The target was a Rieske (2Fe-2S) protein from Paenibacillaceae, or possibly one domain of it.

Target sequence: MEPYEFGEETAFPSLPAEVTIRGEDYYLTKDGDQYALLSRICPHAGGTVRLHGQSLFCPIHFWSFDVKTGECTSMPDYCLDKIAVVVKDGRLLAQF

The site comprised target strand residues His52, Ser55, Leu56, Phe57 and Phe62 through Phe65, with neighbouring loops. The binder was a 117-residue nanobody, numbered sequentially rather than by an antibody scheme.

Starting binder sequence: QVQLVESGGGLVQAGDSLRLSCAASGRTSSINIMGWFRQAPGKERERVASIDVYDGSTDYADSVKGRFTISRDNAKRTLYLQMNTLKPEDTAVYYCAAVASFSKTYWGQGTQVTVSS

All structures and binding outcomes described here were computed, not measured. Each mutant was made from the best design so far, the incumbent, and compared with it; its edits were carried forward only if it became the new incumbent.

The first mutant carried p.Gly35Ala in CDR1. The starting design had no reliable pose, so Gly35 had no assignable partners. With the added methyl group, predicted affinity fell. The mutant was not reliably placed either, and the loss went unexplained.

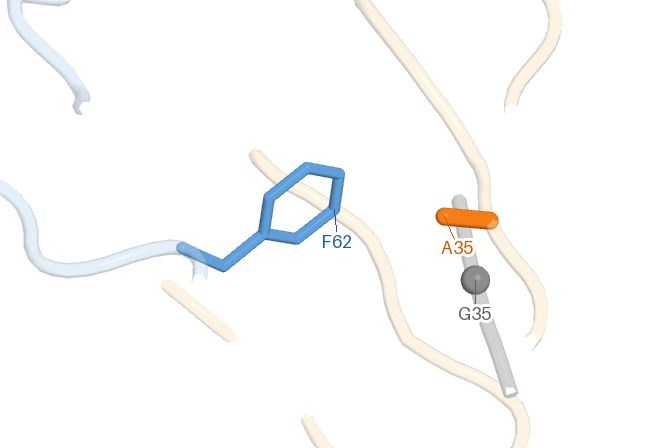
Close-up of p.Gly35Ala with target Phe62, showing the old side chain in gray, the new in orange and target residues in blue. Throughout, dashed lines are the polar contacts of just the one model drawn; the description keeps to bonds found in a majority of the models.

Next came p.Asn32Gly/p.Ser50Arg/p.Tyr54Val, altering CDR1 and CDR2 residues whose contacts were unknown. Compared with the incumbent, this binder showed a loss of predicted affinity. Its position remained uncertain, and no single edit could be blamed.

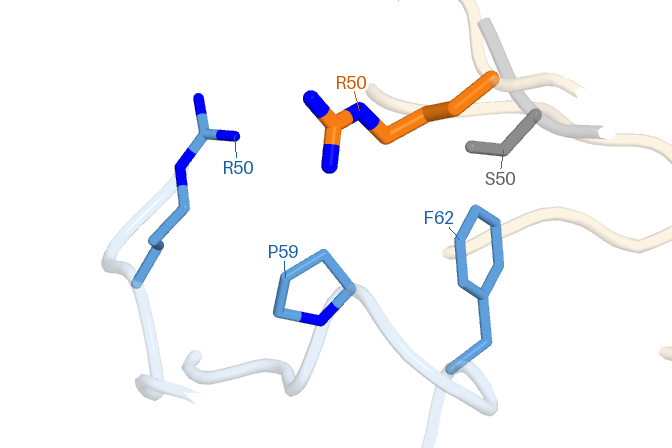
The binder's p.Ser50Arg edit with target Arg50, Pro59 and Phe62.

In CDR3, p.Val99Leu/p.Phe102His lengthened an aliphatic side chain and made an aromatic one more polar, again at positions without known partners. The predicted advantage went to the incumbent. No dependable pose emerged to account for this.

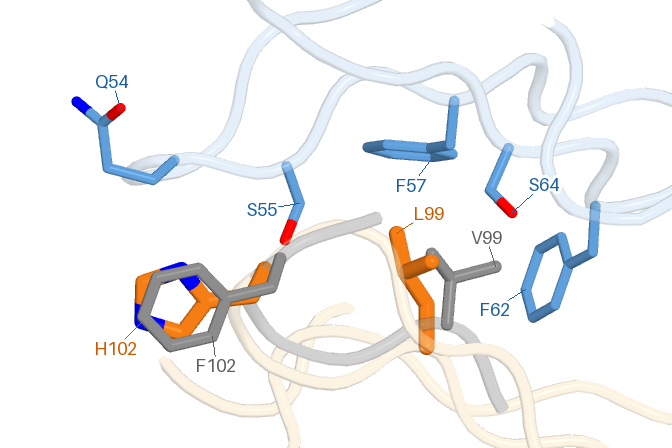
The p.Val99Leu/p.Phe102His edits with target Gln54, Ser55, Phe57, Phe62 and Ser64.

The edit p.Asn32Phe replaced a small CDR1 amide, still without assigned contacts, with an aromatic ring. With it introduced, predicted affinity rose, and the mutant became the incumbent. The binder now took a credible pose, with Phe32 lying against target His52, Ser55 and Phe57. A flat, nonpolar ring probably suited this aromatic patch and helped anchor the loop.

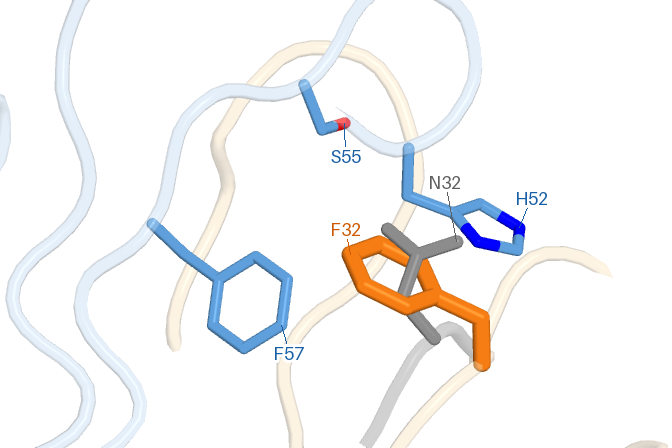
The p.Asn32Phe edit with target His52, Ser55 and Phe57.

The edit p.Val99Trp enlarged a CDR3 residue that rested against target Phe57 and Phe62. Relative to the incumbent, this binder showed a large loss of predicted affinity. It could no longer be reliably placed, suggesting that an indole was too bulky for the space valine had filled.

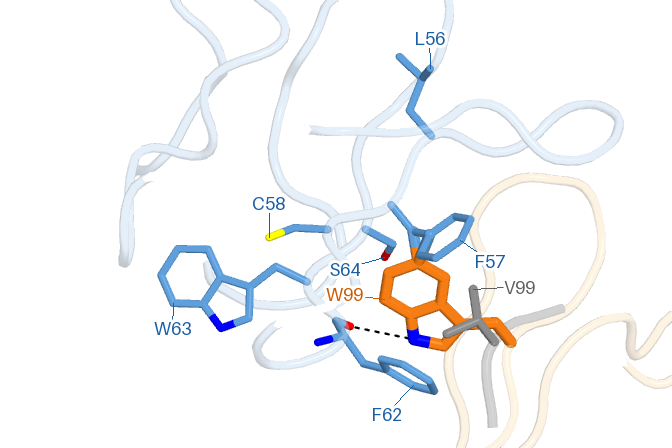
The p.Val99Trp edit with target Leu56, Phe57, Phe62 and Trp63.

The pair p.Ala100Gly/p.Ser101Glu changed the middle of CDR3, where the Ala100 backbone hydrogen-bonded to target Ser55 and Ser101 only grazed it. In predicted binding, the advantage went to the mutant, which became the incumbent. Gly100 kept the backbone bond and Glu101 remained marginal, so the contacts did not explain the gain.

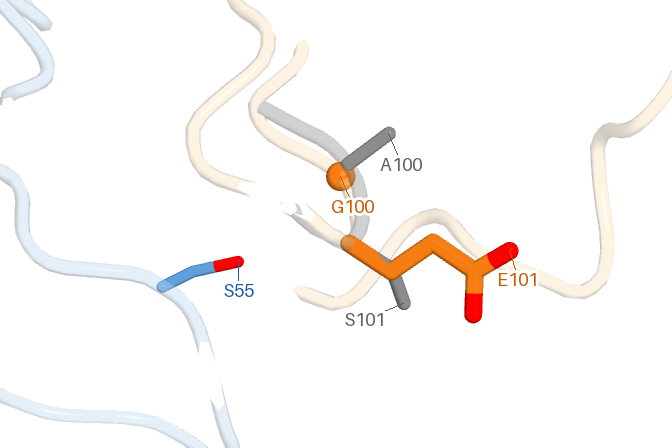
The p.Ala100Gly/p.Ser101Glu edits with target Ser55.

Another CDR3 mutant carried p.Ala97Ser/p.Ser103Gly. Ala97 touched target Phe62. Ser103 hydrogen-bonded through its backbone to target Ser55, Ser64 and Thr73, and through its hydroxyl to the main chain of Leu56 and Phe65, while also packing against Phe65. With these edits, predicted affinity fell. Ser97 still met Phe62, but Gly103 kept only the backbone bonds to Ser55 and Thr73. Removal of the hydroxyl was the likelier cause, though it was not tested alone.

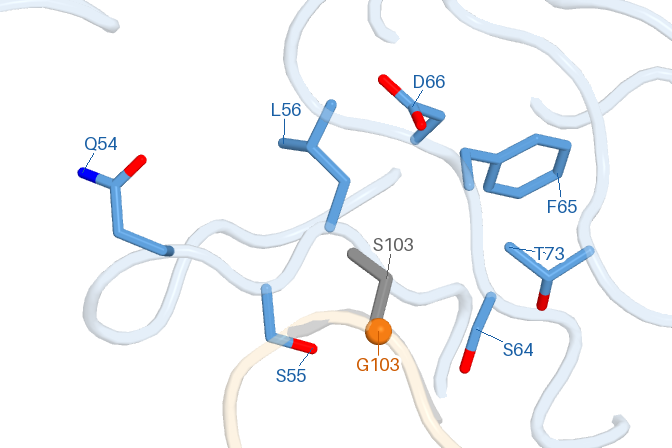
The p.Ser103Gly edit with target Ser55, Leu56, Ser64, Phe65 and Thr73.

The edits p.Phe32Leu/p.Ser50Val replaced the CDR1 ring on target His52, Ser55 and Phe57 and a CDR2 serine that just reached target Phe62. Against the incumbent, this binder showed a large drop in predicted affinity. Leu32 retained only His52, while Val50 packed against Phe62. Binder Arg47 traded its hydrogen bond to the target Pro59 backbone for contact with Ile60, binder Ser103 lost its packing on target Phe65, and binder Thr105 lost its bond to the Phe62 backbone. Either edit might have shifted the binder enough to cause these wider losses.

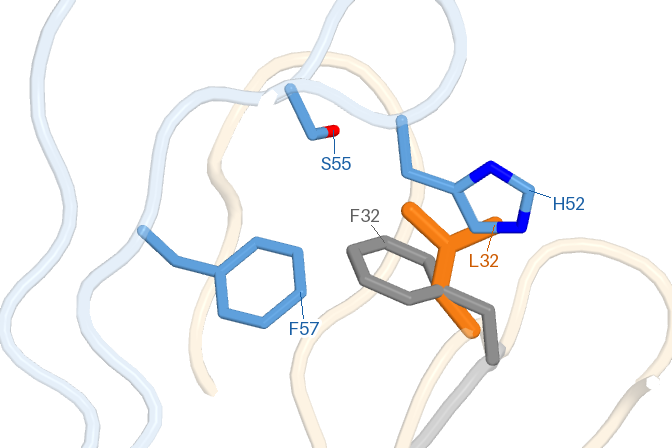
The p.Phe32Leu edit with target His52, Ser55 and Phe57.

The next mutant carried p.Ile33Gln/p.Thr105Tyr. In CDR1, Ile33 lay against target Phe57 and Phe62; in CDR3, Thr105 packed on Phe62 and hydrogen-bonded to its backbone and to target Ser64. The predicted advantage lay with the incumbent by a wide margin, and the mutant had no trustworthy pose. An amide may have suited the phenyl rings poorly, or tyrosine may have been too long to reproduce the threonine's bonds.

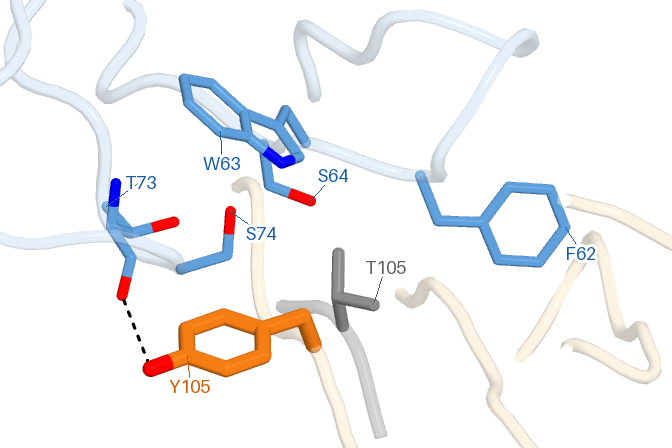
The p.Thr105Tyr edit with target Phe62, Trp63, Ser64 and Thr73.

In p.Tyr54Asp/p.Ala97Ser, the CDR2 tyrosine had rested on target His52 and the CDR3 alanine on target Phe62. With both edits introduced, predicted affinity rose, and this mutant became the incumbent. Asp54 hydrogen-bonded to His52, and Ser97 preserved the Phe62 contact. A carboxylate is a good partner for an imidazole NH, which made Asp54 the more plausible, though unproven, source of the gain.

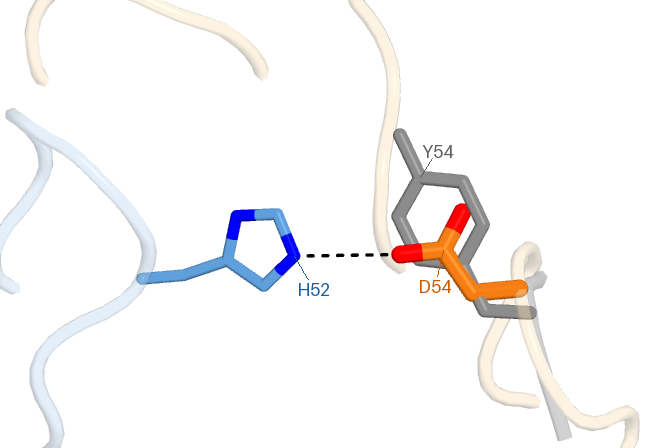
The p.Tyr54Asp edit with target His52.

The pair p.Phe102Leu/p.Ser103Met altered Phe102, whose backbone bonded to target Ser55, and Ser103, which bonded to target Ser55, Leu56, Ser64, Phe65 and Thr73. Compared with the incumbent, this binder showed a severe loss of predicted affinity. Its placement became uncertain. Methionine, longer and lacking a hydroxyl, probably could not sit so close to the target main chain, although Leu102 may have contributed.

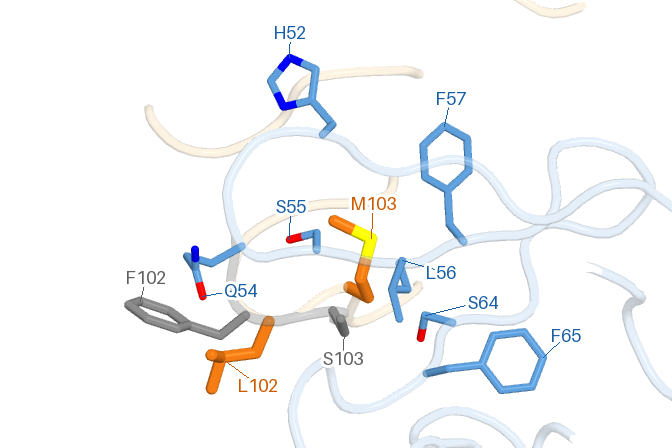
The p.Phe102Leu/p.Ser103Met mutant laid onto the earlier design's pose, with target Gln54, Ser55, Leu56, Ser64 and Phe65.

The triple edit p.Phe32Asp/p.Ser97Ala/p.Ser103Thr changed the ring on target His52, Ser55 and Phe57, the small residue on target Phe62, and the serine bonded to the target Leu56 and Phe65 backbone. Predicted binding strongly favored the incumbent, and the mutant lacked a reliable pose. Alanine had already been accommodated at position 97, so suspicion fell on the charge brought against Phe57 and the extra methyl at position 103.

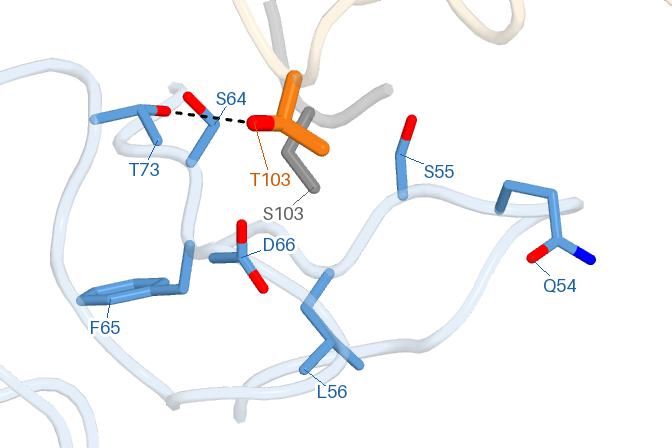
The p.Ser103Thr edit with target Ser55, Leu56, Ser64, Phe65 and Thr73.

Within CDR3, p.Ser97Ala/p.Gly100Ala/p.Lys104Met restored two alanines and removed a positive charge. Ser97 had touched target Phe62, the Gly100 backbone had bonded to target Ser55, and Lys104 had only brushed target Ser64. With these edits, predicted affinity rose, and all were carried forward. Ala97 stayed on Phe62, while Ala100 and Met104 made only glancing contact with Ser55 and Ser64, respectively. The new interactions came from unedited neighbours: binder Glu101 hydrogen-bonded to target His52, and binder Phe102 packed against target Gln54. The loop had probably settled into a better fit, with no single edit identifiably responsible.

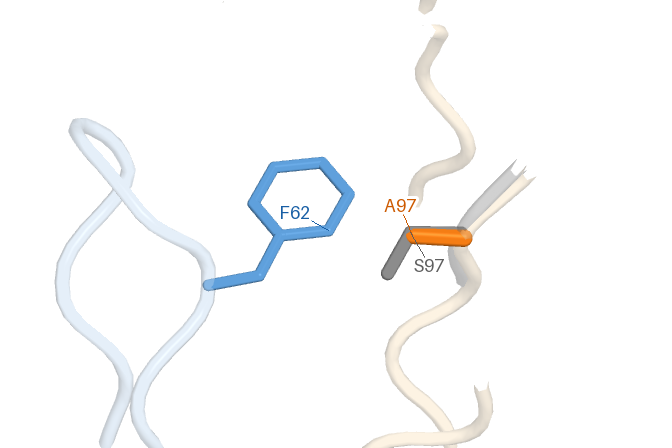
The p.Ser97Ala edit with target Phe62.

The edit p.Ala97Trp put a large ring where a methyl group had met target Phe62. Relative to the incumbent, this binder showed a steep loss of predicted affinity. No credible pose remained. Since alanine and serine had both fitted, the position apparently had room only for a small side chain.

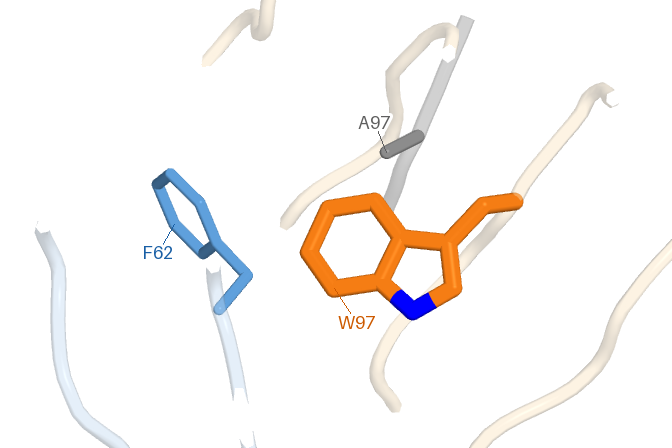
The p.Ala97Trp edit with target Phe62.

The mutant p.Phe32Trp/p.Ala100Asn enlarged both the ring on target His52, Ser55 and Phe57 and the alanine at the edge of Ser55. The predicted advantage went heavily to the incumbent, and the mutant could not be placed with confidence. Aromatic character alone may not have sufficed at position 32, or asparagine may have disturbed CDR3.

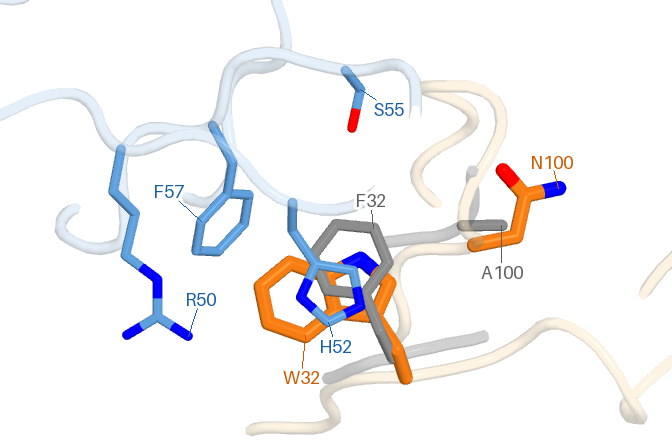
The p.Phe32Trp/p.Ala100Asn edits with target Arg50, His52, Ser55 and Phe57.

The edit p.Ile33Leu moved the branch point of the CDR1 side chain lying on target Phe57 and Phe62. With it introduced, predicted affinity held about steady, and the incumbent was retained. Leu33 touched both rings, although binder Ser103 lost its backbone bond to target Ser64. Nonpolar character and size seemed to matter more here than exact shape.

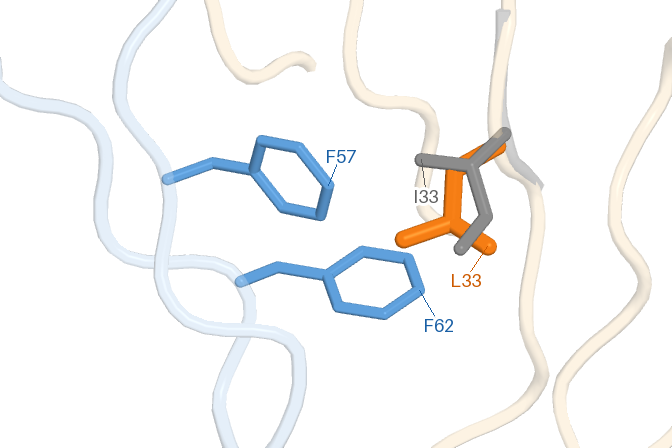
The p.Ile33Leu edit with target Phe57 and Phe62.

The pair p.Ser103Thr/p.Thr105Leu changed the CDR3 hydroxyl residues that bonded to the target main chain, Ser103 at Leu56 and Phe65 and Thr105 at Phe62. Compared with the incumbent, this binder showed a large loss of predicted affinity. Its pose was unreliable. Leucine could not supply the side-chain hydrogen bonds of Thr105, and threonine may have crowded position 103 despite keeping a hydroxyl.

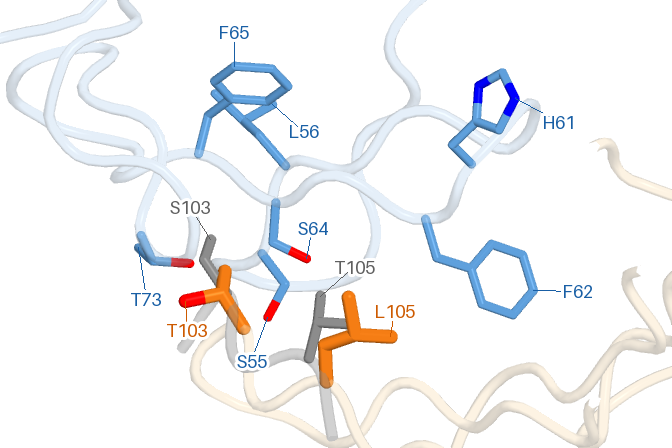
The p.Ser103Thr/p.Thr105Leu edits with target Ser55, Leu56, Phe62, Ser64 and Phe65.

The edit p.Ser50Phe enlarged a CDR2 residue that now packed against target Phe62. In predicted binding, the advantage went to the incumbent. Phe50 reached target Pro59 as well as Phe62, so the contacts did not explain the loss. Mutants with arginine or valine here had also fared worse, consistent with a preference for a small residue.

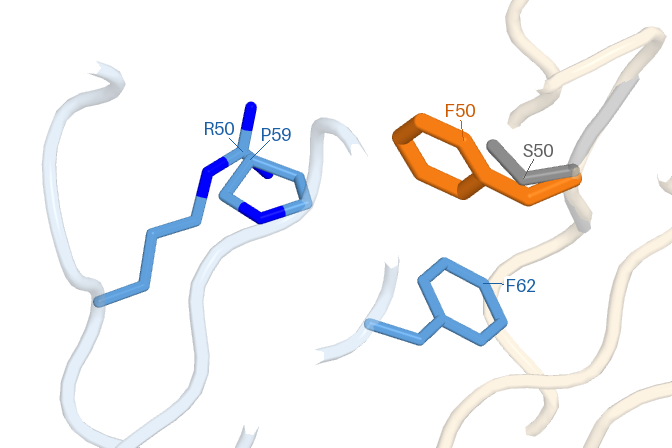
The binder's p.Ser50Phe edit with target Arg50, Pro59 and Phe62.

The best design overall was the incumbent established by p.Ser97Ala/p.Gly100Ala/p.Lys104Met, which differed from the start by p.Asn32Phe/p.Tyr54Asp/p.Ser101Glu/p.Lys104Met. Its predicted binding was far better than that of the starting design, and its interface was modelled with moderate confidence.

Final binder sequence: QVQLVESGGGLVQAGDSLRLSCAASGRTSSIFIMGWFRQAPGKERERVASIDVDDGSTDYADSVKGRFTISRDNAKRTLYLQMNTLKPEDTAVYYCAAVAEFSMTYWGQGTQVTVSS

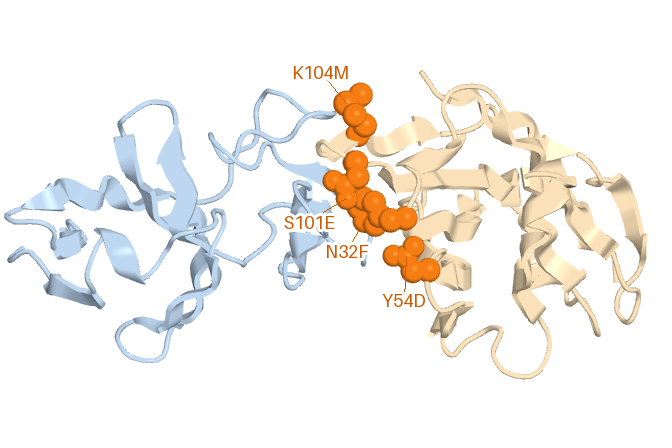
The whole final complex, with the target in pale blue, the binder in pale orange and side chains that differ from the start as orange spheres.

Overall, the predictions favored close, modestly sized packing around target Phe57 and Phe62. This meant phenylalanine at binder position 32, isoleucine or leucine at 33, valine at 99, alanine or serine at 97, and serine at 50. From the binder framework, Phe37 packed on target His61 and Phe62, and Arg47 bonded to the target Pro59 backbone, though neither was varied.

Beside this patch, the predictions favored short hydroxyl side chains against the target main chain: binder Ser103 at Leu56 and Phe65, and binder Thr105 at Phe62. The backbone of binder Phe102 and Ser103 added bonds to target Ser55. Acidic residues at binder positions 54 and 101 appeared to suit target His52, with Glu101 also bonding to target Ser55 and the Gln54 backbone. The clearest thing to avoid was added bulk near Phe62, as with tryptophan at 97 or 99 and phenylalanine at 50. Replacing Phe32, Ser103 or Thr105, or making position 33 polar, was also disfavored, although those changes were tested only alongside other edits.